Designing a nanobody against a Nif11 domain-containing protein

The target is a Nif11 domain-containing protein from Burkholderiales, possibly just one domain of it. Its site combines helices with loops, offering hydrophobic side chains, acidic residues and accessible backbone.

Target sequence: MSQAVTAFRKFANDNPEVQRELIQITEAAQGFDLTALTALAQRENFNISVQELEAFMAEMADNDELSDFELEMVAAGTPIVCGNTGL

Starting nanobody: QVQLVESGGGSVQAGGSLRLSCAASGYISSIIAMAWFRQAPGKGDERVAVILPKSGRTNYADSVKGRFTISQDNAKNTVYLQMNSLKPEDTALYYCASMTLRDHYVGFNNWGQGTQVTVSS

This is the structural model for those sequences.
């Protein structure tokens, strides 16, 4: 996991206002829009590429050290409306 | 792509148990999370349970916590939902879904066709 992603994770885990914004973005997209998440990180002066964030997402599935906030982010990526079998 | 096939639904009396299965095939190495959802008449959709297959981390809706257990058998690429102490309000069409990366988006992009669970009083 890159140093930039590690630094942004710490920043987000320590900052409730950033946490709320990340959850709102993820709920609105009904998932993780990596372009939007990267743009937020860059706005906060973290130089993260979409590819770095993709690598983190794969690592997140393996990482049992996820914070309570990060587990909440996985929950926030749940669709509000589902049951469409034609997806 | 990932294909998901649910099975194990049926009719049971209140207090009973059922075990749902969700077999995954195709590009299963891409799966970040697996989940069970349900849709009941007159209610919106509800995420019931989530499992992160590689770590084994799980999360449950409050309405099913303590009664339902999500688990996996990686040798069979199959996720299970053990449903105990069933109530009539658990009656729903249950869906399995997989979270995958697609075009810089990570979400539940693959869905099964659903399996009906009916709980009578």
């Amino acid at each position: 996991m890159s140093q930039a992603v590690t630094a942004f994770r710490k920043f987000a885990n320590d900052n409730p206002e950033v946490q709320r914004e990340l959850i709102q973005i993820t709920e609105a997209a009904q998932g993780f829009d990596l372009t939007a998440l990267t743009a937020l990180a860059q706005r906060e002066n973290f130089n993260i590429s979409v590819q770095e964030l993709e690598a983190f997402m794969a690592e997140m599935a393996d990482n049992d050290e996820l914070s309570d906030f990060e587990l909440e982010m996985v929950a926030a990526g749940t669709p509000i409306v589902c049951g469409n079998t034609g997806l | 792509q990932v294909q998901l096939v649910e099975s194990g639904g049926g009719s049971v009396q209140a207090g009973g148990s059922l075990r749902l299965s969700c077999a995954a095939s195709g590009y299963i190495s891409s799966i970040i999370a697996m989940a069970w959802f349900r849709q009941a008449p007159g209610k919106g959709d509800e995420r019931v349970a989530v499992i992160l297959p590689k770590s084994g981390r799980t999360n449950y809706a409050d309405s099913v916590k303590g009664r339902f257990t999500i688990s996996q058998d990686n040798a069979k690429n199959t996720v299970y939902l053990q449903m105990n102490s069933l109530k009539p309000e658990d009656t729903a069409l249950y869906y399995c879904a997989s979270m995958t990366l697609r075009d810089h988006y990570v979400g539940f992009n693959n869905w099964g066709q659903g399996t009906q669970v009916t709980v009578s009083s």

All structures and outcomes here come from computation, not from experiments. Residues are numbered sequentially along each chain, without antibody numbering. Each round alters the incumbent, the best design so far, and is compared with it.

What does R57Q do in the binder's CDR2? Predicted binding is stronger, and this becomes the incumbent. Arginine touches target L71; glutamine keeps that contact, packs against target L66 and hydrogen-bonds to its backbone. A shorter, neutral side chain may fit this loop better.

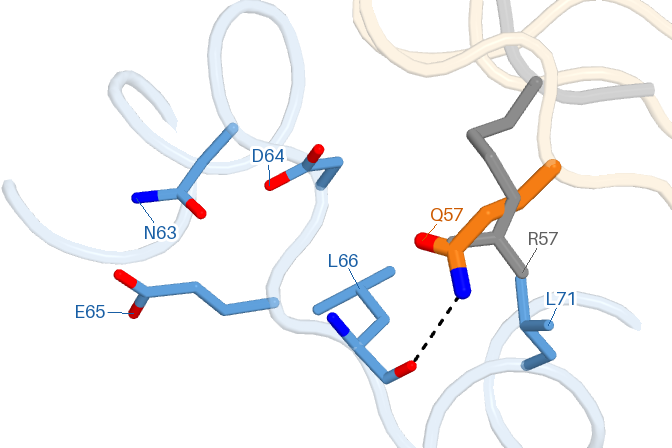
R57Q near target L66 and L71, with the old side chain gray, the new one orange and target residues blue. The close-ups each come from a single predicted structure, whose polar contacts are dashed; a bond that most other predictions lack is treated as absent in the text.

How do S55D in CDR2 and V106T in CDR3 fare? Predicted binding is far weaker, with no reliable pose. S55 grazes target D64, which might repel aspartate, while V106 rests against target F32 and M57, which may disfavor polar threonine. Either substitution could be responsible.

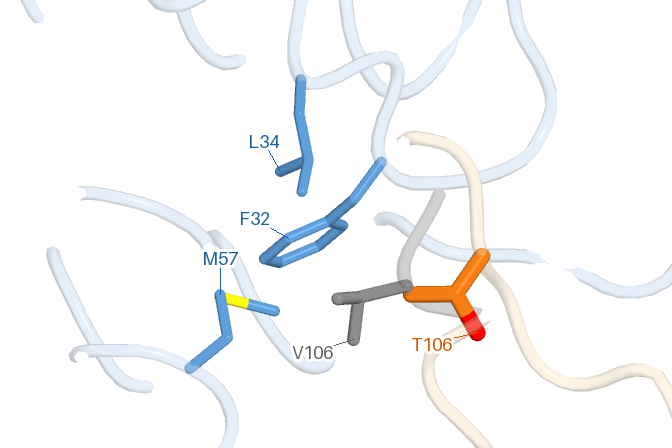
V106T with target F32, L34 and M57.

What about V106M alone? The predicted effect is negative. Methionine keeps valine's backbone hydrogen bond to target F32 and its packing on F32 and M57, and also reaches target M60. The contacts do not explain the decline, though a flexible chain may fit less well.

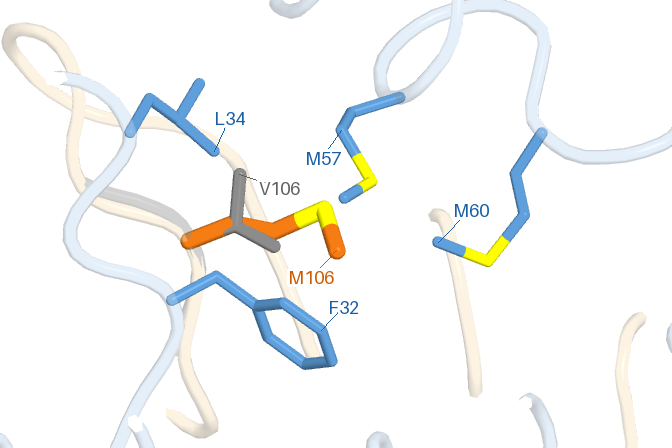
V106M among target F32, L34, M57 and M60.

Does N109F in CDR3 matter? Predicted binding is about the same, so the incumbent stays. Asparagine has no steady partner, whereas phenylalanine reaches target L87. Other contacts come and go, with no net benefit.

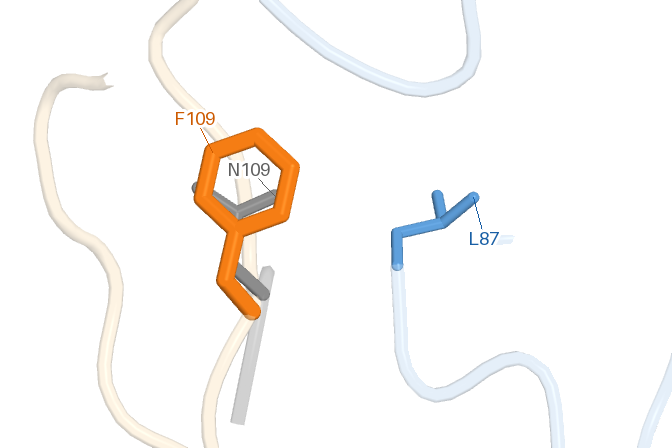
N109F beside target L87.

What follows from Q57R with V106L? Predicted binding weakens. The restored arginine retains glutamine's contacts with target L66 and L71 and adds a salt bridge to target D68, so those contacts alone cannot explain glutamine's earlier advantage. Leucine keeps valine's partners, and this pair cannot show which substitution costs more.

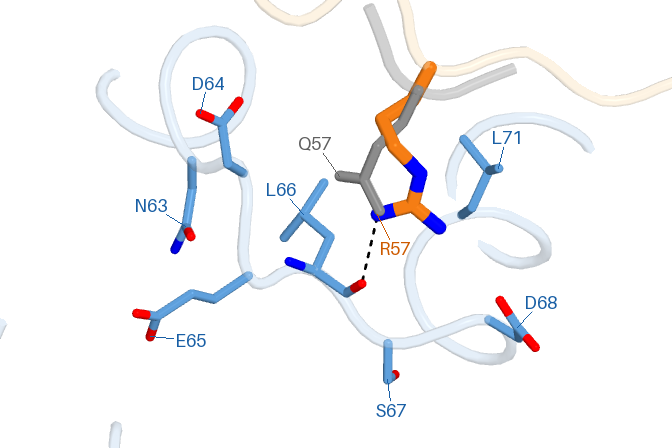
Q57R near target L66, D68 and L71.

How does CDR2 respond to K54N and N59Q? The predicted effect is neutral, and neither is kept. N54 trades lysine's backbone hydrogen bond with target A61 for packing there and a hydrogen bond to target D62. Q59 packs against target L71, which asparagine only brushes.

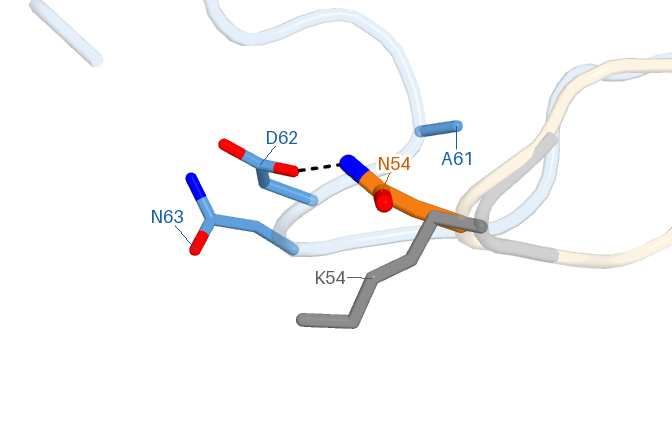
K54N with target A61, D62 and N63.

And N110T in CDR3? Predicted binding is essentially unchanged, leaving the incumbent in place. Neither residue steadily touches the target, which probably explains the indifference.

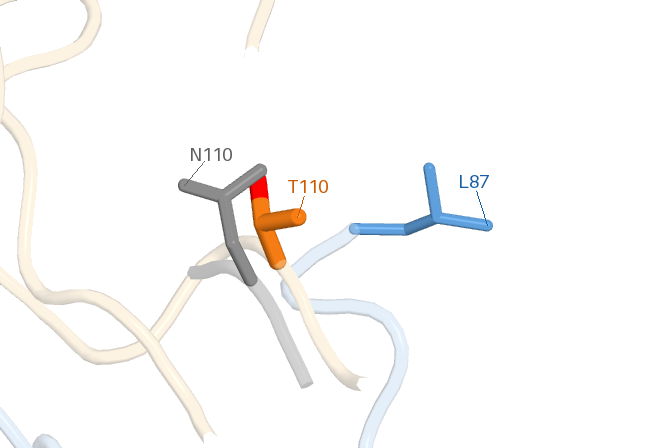
N110T and target L87.

What happens with S55F plus H104F in CDR3? The predicted effect is strongly negative, and no dependable pose emerges. S55 has little contact to lose, but H104 packs against target V50 and E54 and hydrogen-bonds to E54. Phenylalanine's ring cannot supply that bond, a plausible cause that the pair does not isolate.

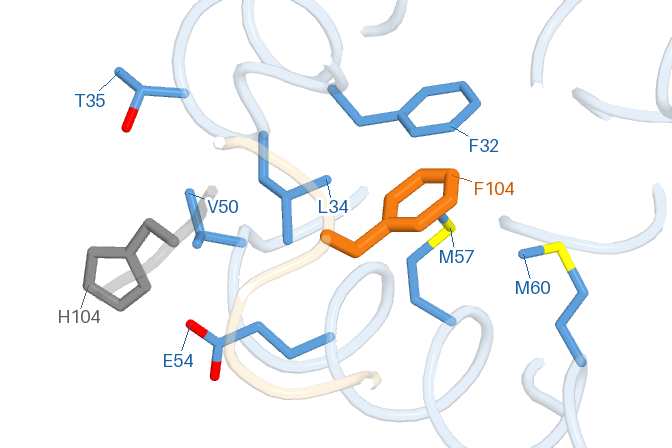
H104F near target L34, V50 and E54, with the variant laid onto the earlier design's pose.

What does V106L do by itself? It weakens predicted binding. The backbone bond to target F32 and the packing on F32 and M57 persist, so the contacts give no reason. Since methionine also loses, the position seems to prefer valine's compact shape.

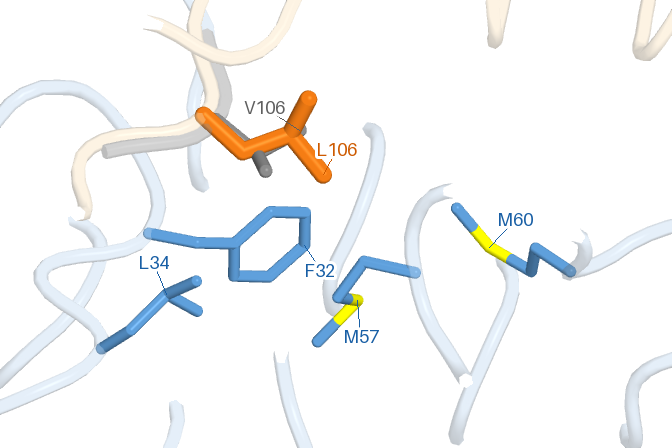
V106L among target F32, L34, M57 and M60.

How do L52Y in CDR2 and Y105L in CDR3 compare? Predicted binding is much weaker, without a trustworthy pose. L52 lies against target L66, where tyrosine may be too bulky. Y105 hydrogen-bonds to the backbone of target A29 and Q30, which leucine's side chain cannot do. Both are suspects.

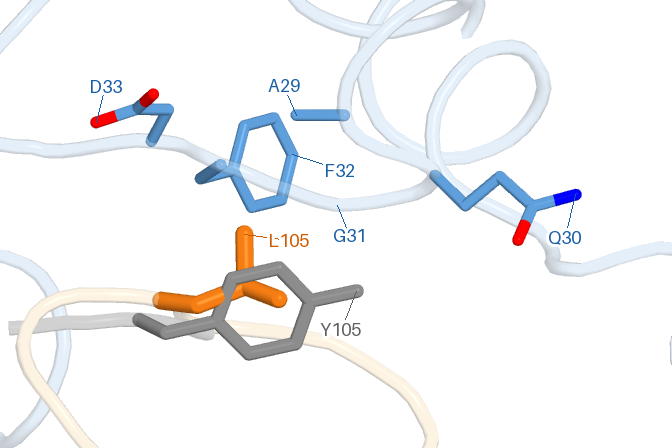
Y105L beside target A29 through D33.

What comes of L52V? There is little predicted effect, and the incumbent stands. The shorter valine only skims target L66 and L71, suggesting that leucine's packing on L66 contributes little.

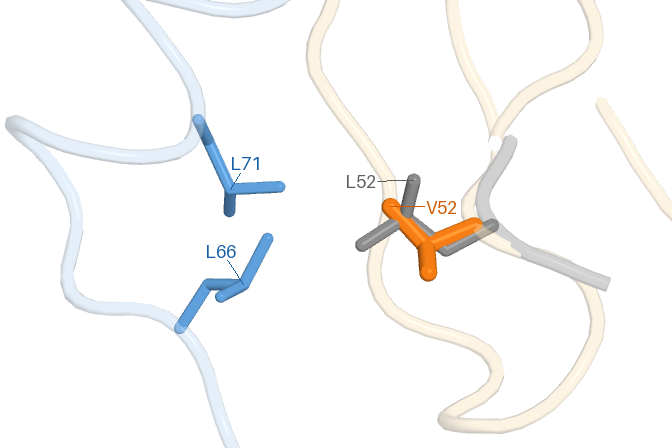
L52V with target L66 and L71.

And L52T together with A33T in CDR1? Predicted binding becomes far weaker, and the pose is uncertain. Threonine puts a hydroxyl where leucine meets target L66, and adds bulk where alanine grazes target V74. With similarly sized valine tolerated at 52, polarity there or crowding at 33 may be responsible.

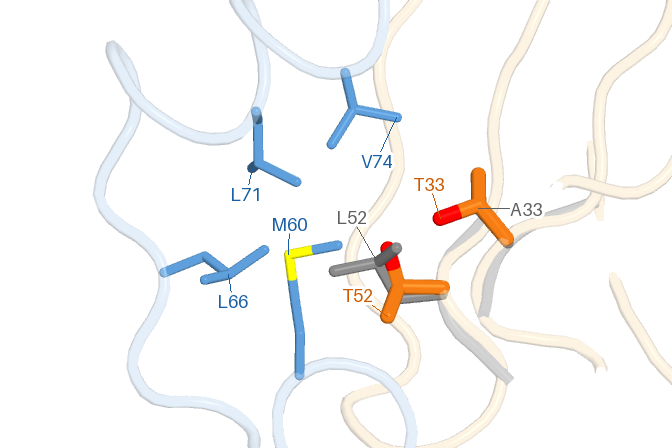
L52T and A33T near target L66, L71 and V74, with the variant laid onto the earlier design's pose.

What do G107S and N109L do in CDR3? The predicted effect is positive, and both enter the incumbent. Glycine hardly touches target G31, whereas serine hydrogen-bonds to the backbone of target Q30 and G77. Position 109 has no steady contact before or after. Serine's bonds are the likelier explanation, though it is not tested alone.

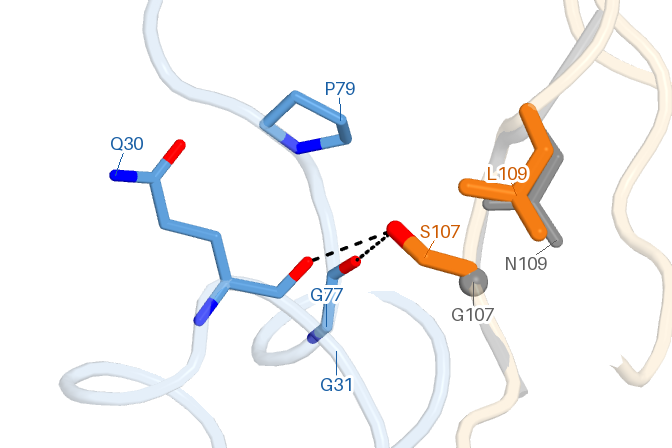
G107S and N109L with target Q30, G31, G77 and P79.

How does S55F fare alongside N59V? Predicted binding strengthens, and the incumbent takes both. Where serine only brushes target D64, phenylalanine lies along target N63, D64 and E65. V59 replaces a glancing contact at target A75 with hydrophobic packing on L71. Either may help, and the result points toward H104F as the earlier pair's problem.

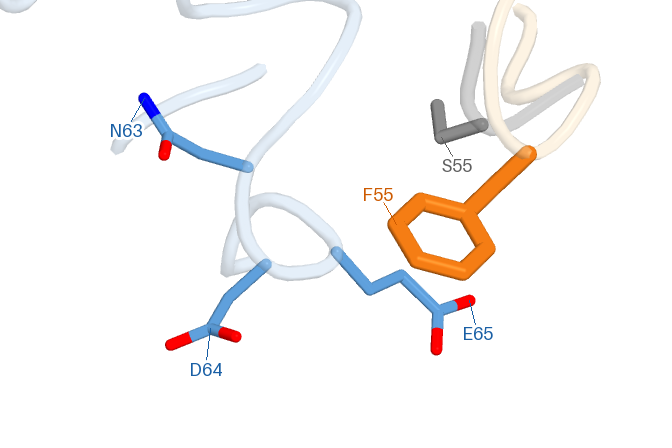
S55F beside target N63, D64 and E65.

What about Q57Y with V106L? The predicted effect is negative. Tyrosine keeps only target L71, giving up glutamine's packing on E65 and L66 and its bond to the L66 backbone. L106 retains valine's contacts but is already unfavorable alone, so tyrosine's share is unclear.

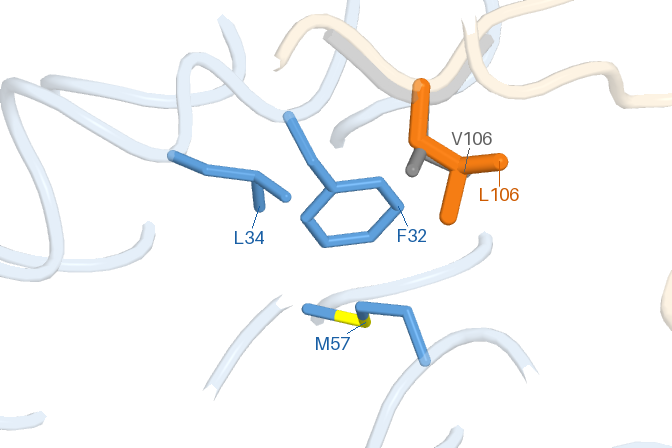
V106L with target F32, L34 and M57.

Where do H104G and Y105H lead? To far weaker predicted binding. G104 keeps the backbone bond with target L34 but loses histidine's contacts with V50 and E54. H105 still touches target A29 and G31, yet lacks tyrosine's hydrogen bonds and its packing on F32. Both losses probably matter.

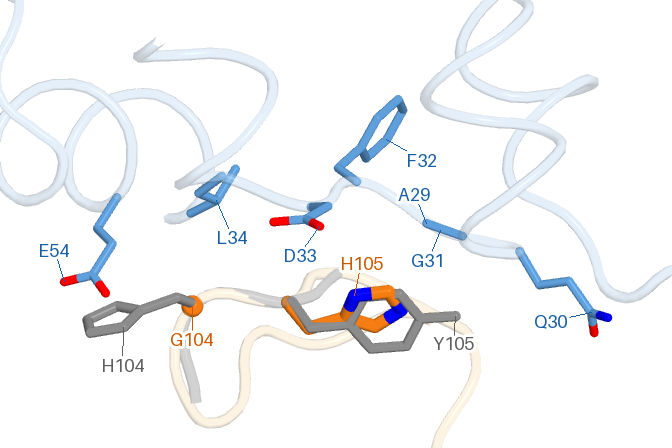
Y105H and H104G with target A29 through L34, and E54.

What is the result of Y105S with S107I? The predicted effect is heavily negative. Serine at 105 merely grazes target F32, D33 and L34, apparently too short to replace tyrosine. I107 packs against target G31 but forfeits serine's bond to Q30. Together they remove hydrogen bonds to the same stretch of backbone.

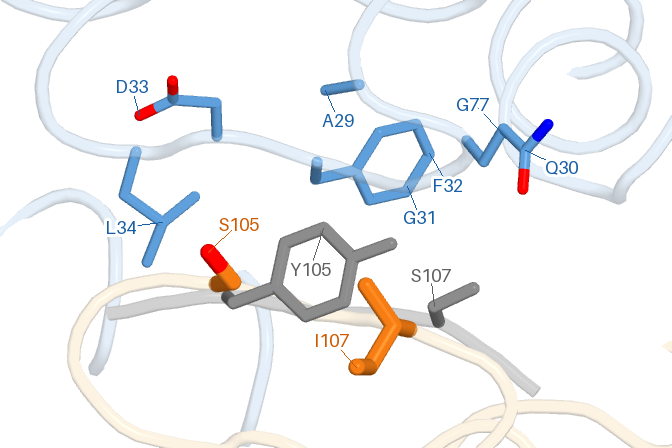
Y105S and S107I near target A29 through L34, and G77.

How about P53K in CDR2 with S107H? Predicted binding is weaker. Position 53 has no steady contact either way, while H107 loses the bond to target Q30 and only brushes Q30 and G31. That loss may explain the result, though removing proline could also loosen CDR2.

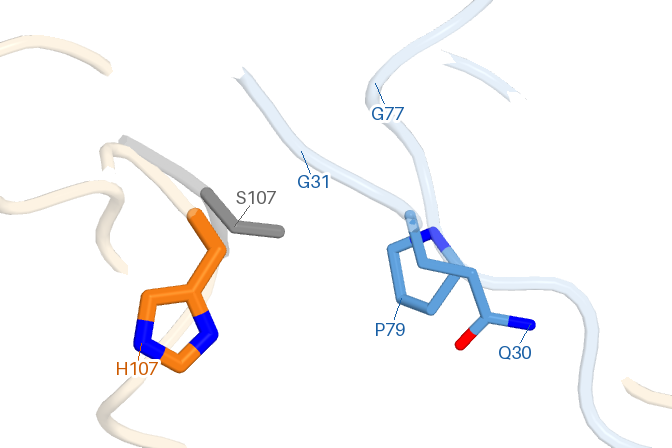
S107H with target Q30, G31, G77 and P79.

What do L101F and Y105V do in CDR3? Predicted binding is much weaker. F101 adds target L34 to leucine's contact with E54, but binder H104 loses its packing and hydrogen bond there. V105 gives up tyrosine's bonds and scarcely reaches target F32 and D33. Either disruption could account for the drop.

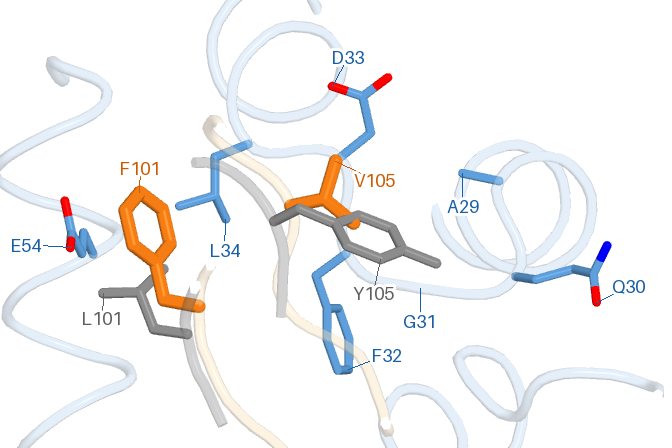
Y105V and L101F with target A29 through L34, and E54.

The best design overall carries S55F, R57Q, N59V, G107S and N109L. Its predicted binding is far stronger than the starting design's, and its interface is modelled with confidence.

Final nanobody: QVQLVESGGGSVQAGGSLRLSCAASGYISSIIAMAWFRQAPGKGDERVAVILPKFGQTVYADSVKGRFTISQDNAKNTVYLQMNSLKPEDTALYYCASMTLRDHYVSFLNWGQGTQVTVSS

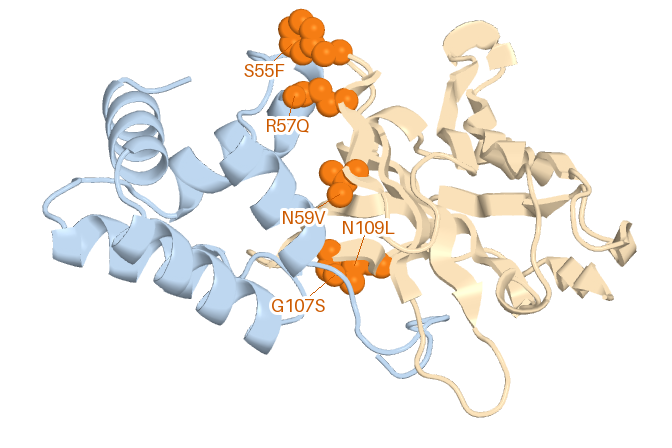
The final complex, with the target pale blue, the binder pale orange and side chains that differ from the start as orange spheres.

What does this target want from a binder? The predictions favor a CDR3 that pairs with target backbone at F32 and L34 and carries four well-matched side chains: histidine at 104 for target E54, tyrosine at 105 for the A29 and Q30 backbone, compact valine at 106 against F32 and M57, and small, polar serine at 107 for Q30. The evidence for valine includes single substitutions, while the rest comes from pairs.

In CDR2, they favor neutral glutamine at 57 by target L66, with aromatic F55 along target N63 to E65 and hydrophobic V59 on L71. Binder F37, D45, R47, F108 and W111, never varied, cover the target's stretch from A75 to N84. Positions 54, 109 and 110 appear tolerant, and 52 accepts leucine or valine.

The predictions argue against longer side chains at 106, bulk at 107 and replacing H104 or Y105. More tentatively, they disfavor aspartate at 55 and threonine or tyrosine at 52. An extra contact does not by itself improve predicted binding.